Designing an antibody Fv against a Campylobacter MCP-domain protein

The target was an MCP-domain signal transduction protein from Campylobacter, possibly a single domain of it. The site was a helical surface that mixed aliphatic side chains with acidic and basic ones.

Target sequence: MEAIEKIKKIDEAIDNVLSNLGNGIEIKEYYIDNIRIVKRSPLELIQELRRIKKLIISDMQKQKKSFKFIFGDSF

Starting Fv: VH: QVQLVQSGAEVKKPGASVKVSCKASGYNFATKGINWMRQAPGQGLEWMGWIHAFYNETTYADKFQGRVTFTLDTSISTAYMELSRLRSDDTAVYYCARELFDYRPNIAYWGQGTLVTVSS VL: DVVMTQSPLSLPVTLGQPASISCRSSQSPDDDSGDYFIHWYLQKPGQSPQLLIYLISFRASGVPDRFSGSGSGTDFTLKISRVEAEDVGVYYCMQSDDDWATFGQGTKLEIK

The predicted pose of the binder on its target:
Amino acid sequence: MEAIEKIKKIDEAIDNVLSNLGNGIEIKEYYIDNIRIVKRSPLELIQELRRIKKLIISDMQKQKKSFKFIFGDSF
Amino acid sequence: QVQLVQSGAEVKKPGASVKVSCKASGYNFATKGINWMRQAPGQGLEWMGWIHAFYNETTYADKFQGRVTFTLDTSISTAYMELSRLRSDDTAVYYCARELFDYRPNIAYWGQGTLVTVSS
Amino acid sequence: DVVMTQSPLSLPVTLGQPASISCRSSQSPDDDSGDYFIHWYLQKPGQSPQLLIYLISFRASGVPDRFSGSGSGTDFTLKISRVEAEDVGVYYCMQSDDDWATFGQGTKLEIK
């Protein structure tokens, strides 16, 4: 999956977790590509999703310099 | 669709304050930051700062620090920008804009602008 | 403070011809001040600005593919492969970093 599409999907996931939380529904896991992300709370899931998105965006800048090497490439 | 609708034009005297509103629709207001910009007549765009509801993050550009305040009312999906101690060179169109995604300031969806005129 | 310098500031173009706008950041390419990105906006006469290109090279939704962005280090370019009448307006680059944004001074594109 292209990096930009991952960013968009993660943004949508955060929106979905927040919207459901406002309705009393707790989403604690997310699946993207072949990676499953599980947290103890919706807020922890949102924080992790935001962190992953920041890493993907930061890595896009570095693609113009050298080889990309990310431990989190398992998205 | 994402829409940002701003309050109407204002005329103020030097030394007064102005508060511009920005009502958002078409998305979950808490999930994206709101940037504020201004544009003096015949001049370029100037970034004033940024605020995010869910993460409680606010940044003011140095030029406006101490004079500008950003606030939110999430119950009505509305952002506010208040600029105090107005001077004639604060005459400008003021814009709110939503970010495309929540990572460092970026700017995608713009309000229609609010003309603020400061004159004696 | 980061300064974004655009050139040219005025760009008269014949319909159907290419156009190119440059944007340079005062931030040194060897500077360890963190990641940043360049975005491009068009403000048509009497309108609010609109996003054209984000993250250096990605077109915003609905933006024709005759618009392209590129660059690295401190030097960035917006290209229009064939200028159309609807492309008239002022073009701004903007640099965003961790929690700060800075606009260039604008490039006015006109049909000659």

All structures were computed, and the effect of each change was inferred from those models rather than measured. Numbering runs sequentially along each chain, not by an antibody scheme. Each mutant was made from the incumbent, the best design so far, and compared with it.

At the start, heavy-chain CDR-H1 met target D11, D15, L18 and S19, while heavy-chain E57 and D102 paired with target R50. The light chain covered target I4 and the stretch from I57 to K64.

1. As far as binding the target went, light-chain Y36W/Y54N was predicted to be detrimental. Light-chain Y36 had made a backbone hydrogen bond to target Q61, and framework Y54 had rested against target I4. The mutant could not be placed reliably, so no new contacts explained the result.

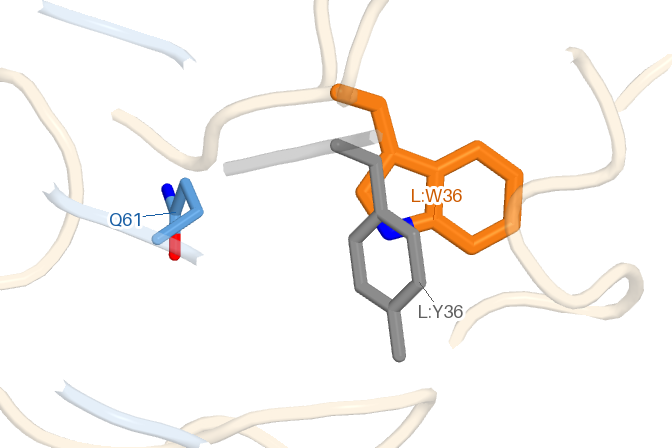
Light-chain Y36W beside target Q61, with the old side chain gray, the new one orange and the target residue blue. Dashes in these pictures mark polar contacts in a single prediction; some don't hold up in repeat predictions, and the text doesn't count them.

2. Heavy-chain Y55I with light-chain F58R was evaluated next, and was predicted to bind about as tightly as the incumbent, which stayed. In CDR-H2, I55 kept target R50 but lost I46; in CDR-L2, R58 kept target M60 but lost I4. Heavy-chain F101 picked up target I4, and salt bridges shifted elsewhere, so gains may have offset losses.

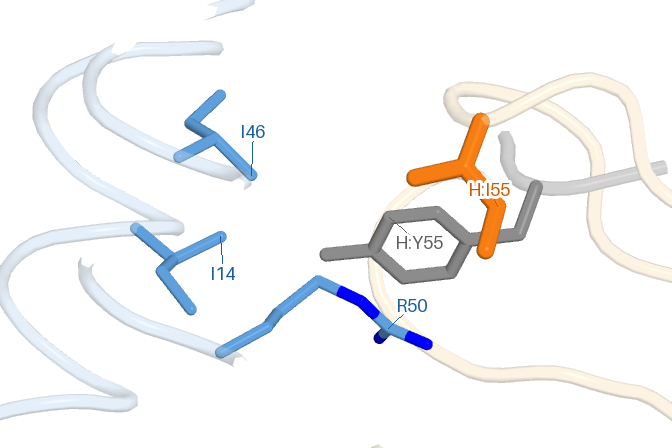
Heavy-chain Y55I with target I14, I46 and R50.

3. Under heavy-chain E57L/D102E, the interface was predicted to weaken. The original acids, in CDR-H2 and CDR-H3, had formed salt bridges with target R50. Leucine removed a charge and glutamate lengthened a side chain, which may have spoiled that pairing, but the model gave no dependable pose to check.

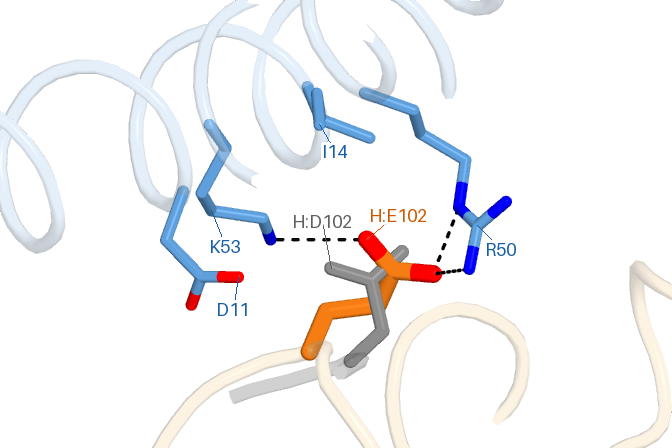
Heavy-chain D102E with target D11, I14, R50 and K53.

4. For predicted binding, light-chain Y36F/Y54L was detrimental. It removed the hydroxyl from the CDR-L1 residue beside target Q61 and the framework ring lying against target I4. With the mutant's placement uncertain, neither change could be singled out.

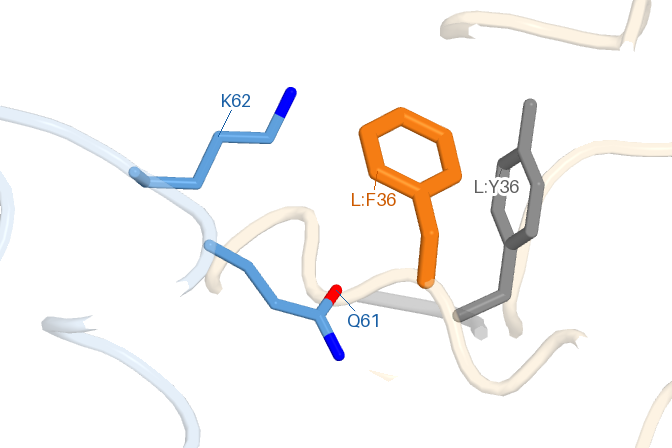
Light-chain Y36F with target Q61 and K62.

5. Light-chain D35N/Y54M gave a binder predicted to be tighter than the incumbent, and was carried forward. In CDR-L1, D35 had hydrogen-bonded to target S58 and touched Q61; N35 bonded to the backbone of target K54 and S58 and lay against I57. An amide can donate hydrogen bonds where a carboxylate cannot, which may have helped. Light-chain M54 only grazed target I4, while heavy-chain Y55 gained a hydrogen bond to target R50. Credit belonged to the pair of changes.

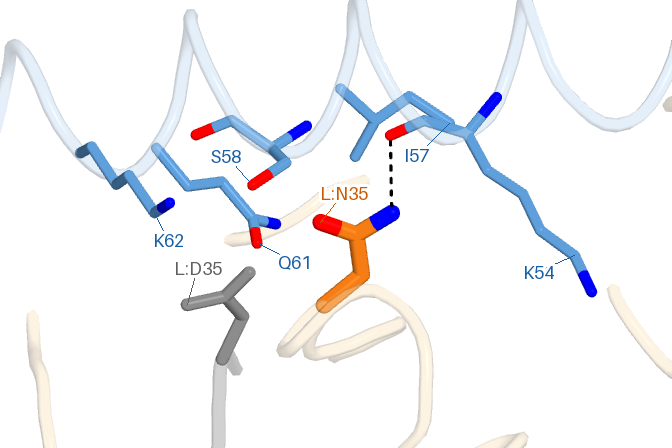
Light-chain D35N with target K54, I57, S58, Q61 and K62.

6. Under heavy-chain F101K with light-chain N35M, the modelled interface became far weaker. F101, in CDR-H3, had leaned on target I7 and D11, and light-chain N35 had bonded to the target backbone. No reliable pose emerged, but lysine plausibly suited the nonpolar I7 poorly, and methionine lacked the amide's bonding groups.

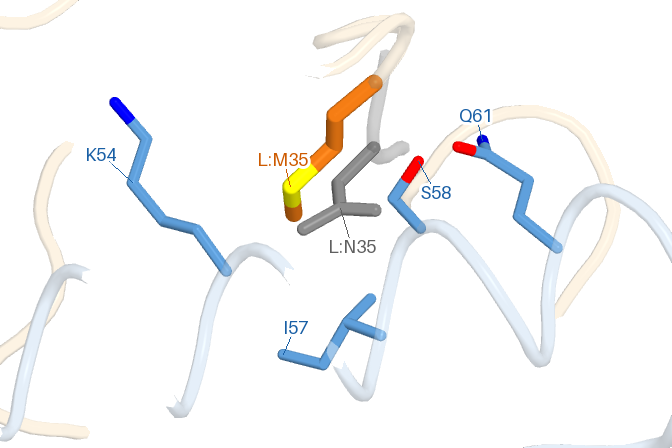
Light-chain N35M with target K54, I57, S58 and Q61.

7. As far as predicted binding went, light-chain Y36F/F37Y was beneficial, and this mutant became the incumbent. In CDR-L1, F36 kept the backbone hydrogen bond to target Q61 and added packing against it, while Y37 touched target I57 as phenylalanine had. Light-chain S33 gained a backbone hydrogen bond to target K62, suggesting a better-seated loop. Y36F had also appeared in mutant 4, so its company evidently mattered.

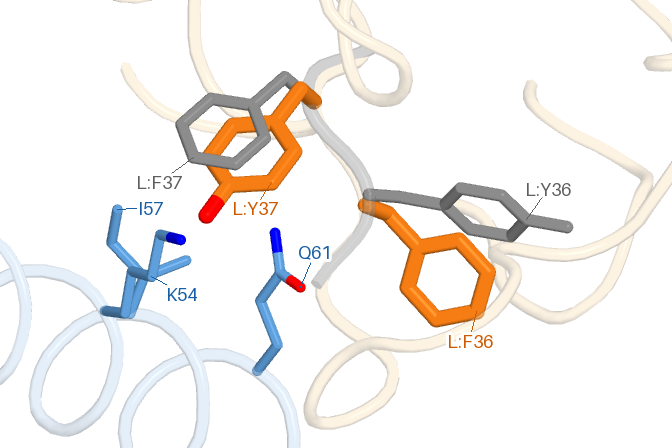
Light-chain Y36F/F37Y with target K54, I57 and Q61.

8. Light-chain F36M/Y37F was evaluated, and the resulting binder was expected to be looser than the incumbent. M36 held the backbone bond to target Q61 without the ring's packing, and F37 still met target I57. The bond from light-chain S33 to target K62 disappeared, so the loop's recent gains seemed undone.

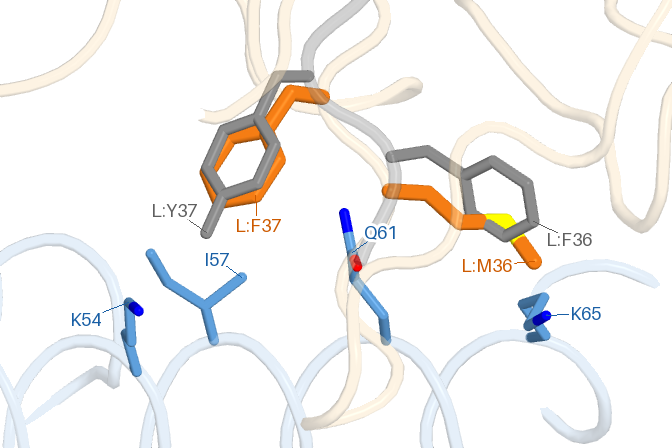
Light-chain F36M/Y37F with target K54, I57, Q61 and K65.

9. Under heavy-chain A30I/Y103F with light-chain F36Y, the interface was predicted to strengthen, and all three changes were kept. In CDR-H1, I30 brushed target L18 and G22, where alanine had made no steady contact. In CDR-H3, F103 lay against target R50 as tyrosine had in the incumbent, and F101 gained target K8. Light-chain Y36 kept its backbone bond to target Q61 but lost the packing. These small shifts did not clearly explain the gain.

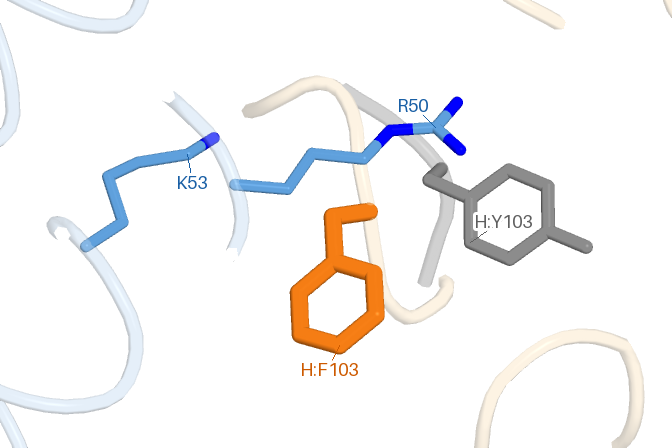
Heavy-chain Y103F with target R50 and K53.

10. For binding, heavy-chain T31S/D102Q with light-chain M54Y was predicted to be highly detrimental. In CDR-H1, S31 hydrogen-bonded to target D15 but lost threonine's contact with target L18. Heavy-chain Q102 exchanged the salt bridge to target R50 for a hydrogen bond to D15. Light-chain Y54 met target I4, as methionine had. Hydrogen bonds from heavy-chain N28 to target S19 and heavy-chain Y55 to target R50 also vanished, suggesting a wider disturbance.

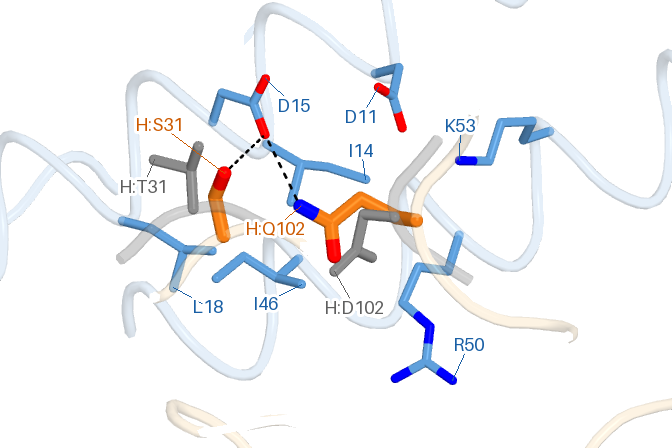
Heavy-chain T31S/D102Q with target residues including D11, D15, L18 and R50.

11. Heavy-chain D102Q with light-chain M54Y yielded a looser predicted binder than the incumbent. Heavy-chain Q102 retained the backbone bonds to target D11 and K53 and reached D15, but lost the R50 salt bridge; light-chain Y54 kept target I4. The missing charge was a plausible cost. The drop was smaller than in mutant 10, implying that heavy-chain T31S had added harm there.

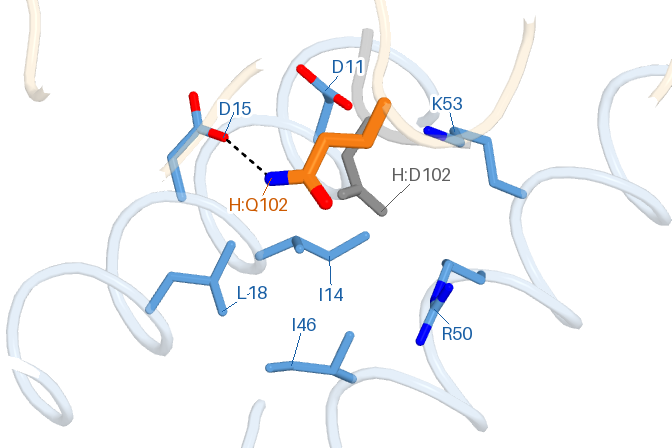
Heavy-chain D102Q with target residues including D11, D15, R50 and K53.

12. Under heavy-chain I30L/T31S/L100T, the computed interface became weaker. L30 lost isoleucine's faint contact with target L18 and G22, and S31 only skimmed target D15 and L18, where threonine had packed. Position 100, in CDR-H3, hardly reached target D11 before or after. Looser CDR-H1 packing was the likeliest reading.

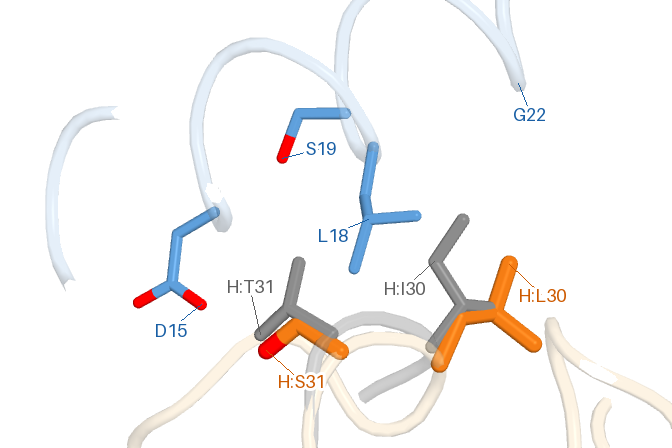
Heavy-chain I30L/T31S with target D15, L18, S19 and G22.

13. As far as binding went, heavy-chain T31S/D102Q was predicted to be detrimental. S31 kept target D15 but lost L18, and Q102 kept its backbone bonds but lost the salt bridge to target R50. Mutant 10 differed only by light-chain M54Y and fared worse, which favored methionine in this background, although either residue could reach target I4.

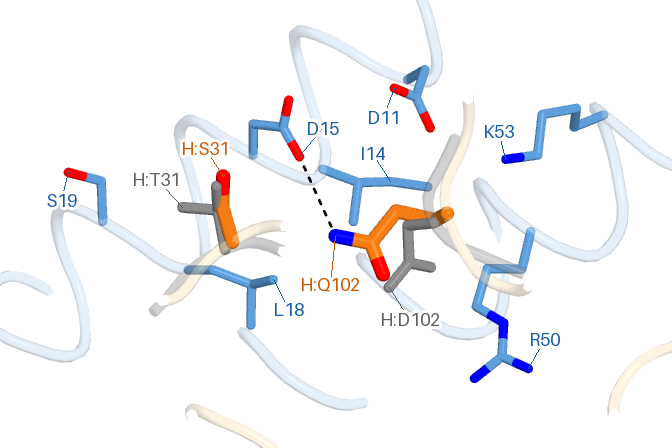
Heavy-chain T31S/D102Q with target residues including D15, L18, S19 and R50.

14. Heavy-chain Y55F/E99A was evaluated, and was predicted to bind more loosely than the incumbent. Lacking the hydroxyl, F55 stayed on target L18 but lost its hydrogen bond and packing with R50. Heavy-chain position 99 made no steady target contact in either form, yet CDR-H3 contacts shifted, with D102 leaving target D11 and I14. An indirect effect of E99A therefore remained possible.

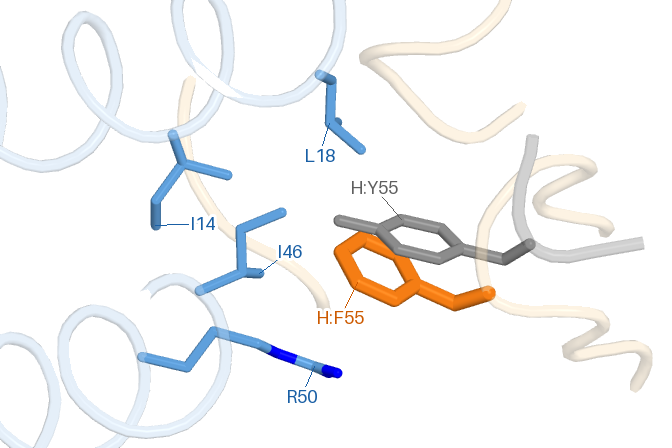
Heavy-chain Y55F with target I14, L18, I46 and R50.

15. Under heavy-chain K32N with light-chain Y36L, the interface was predicted to become far weaker. K32, in CDR-H1, had formed salt bridges with target D11 and D15, whereas the shorter, neutral asparagine made no lasting contact. Heavy-chain D102 also lost target D11 and I14. Light-chain L36 preserved the backbone bond to target Q61, so suspicion fell mainly on the lost lysine, though that change was not isolated.

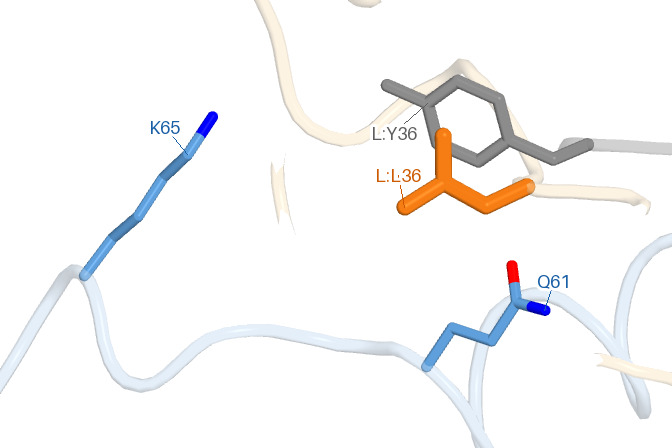
Light-chain Y36L with target Q61 and K65.

16. For predicted binding, heavy-chain T31V/F103E was about neutral, and the incumbent stayed. V31 kept target D15 and L18 and added S19, suggesting that threonine's branched shape mattered more than its hydroxyl. E103 still lay against target R50 and added a salt bridge to K54, while light-chain M54 lost target I4.

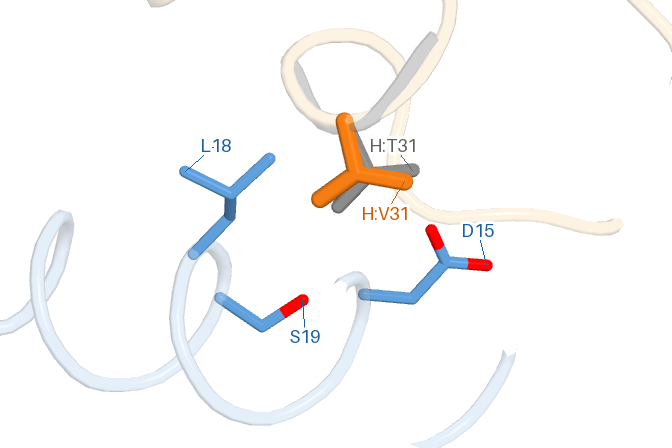
Heavy-chain T31V with target D15, L18 and S19.

The best design was mutant 9, which carried heavy-chain A30I/Y103F and light-chain D35N/F37Y/Y54M relative to the start. It was predicted to bind far better than the starting Fv, with moderate confidence in the modelled interface.

Final Fv: VH: QVQLVQSGAEVKKPGASVKVSCKASGYNFITKGINWMRQAPGQGLEWMGWIHAFYNETTYADKFQGRVTFTLDTSISTAYMELSRLRSDDTAVYYCARELFDFRPNIAYWGQGTLVTVSS VL: DVVMTQSPLSLPVTLGQPASISCRSSQSPDDDSGNYYIHWYLQKPGQSPQLLIMLISFRASGVPDRFSGSGSGTDFTLKISRVEAEDVGVYYCMQSDDDWATFGQGTKLEIK

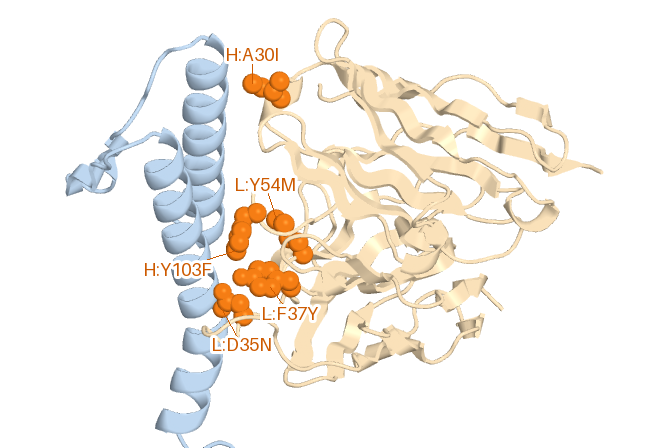
The final complex, with the target pale blue, the binder pale orange and side chains that differ from the start as orange spheres.

Because changes came in groups, most positional preferences remained inferences. On the heavy chain, the predictions favored complementary charges: lysine at 32 facing target D11 and D15, and aspartate at 102 facing target R50, supported by tyrosine at 55. They also favored a small branched residue at heavy-chain 31, which joined F54 against target L18, and retained heavy-chain F101 against target I7 and K8. Heavy-chain 103 appeared more tolerant, accommodating a ring or glutamate.

On the light chain, the predictions favored asparagine at 35 to bond with the target helix backbone, an aromatic residue at 36 near target Q61, tyrosine at 37, and methionine at 54 beside target I4. They disfavored combinations that neutralized heavy-chain K32 or D102, shrank heavy-chain T31 to serine, or put lysine at heavy-chain 101.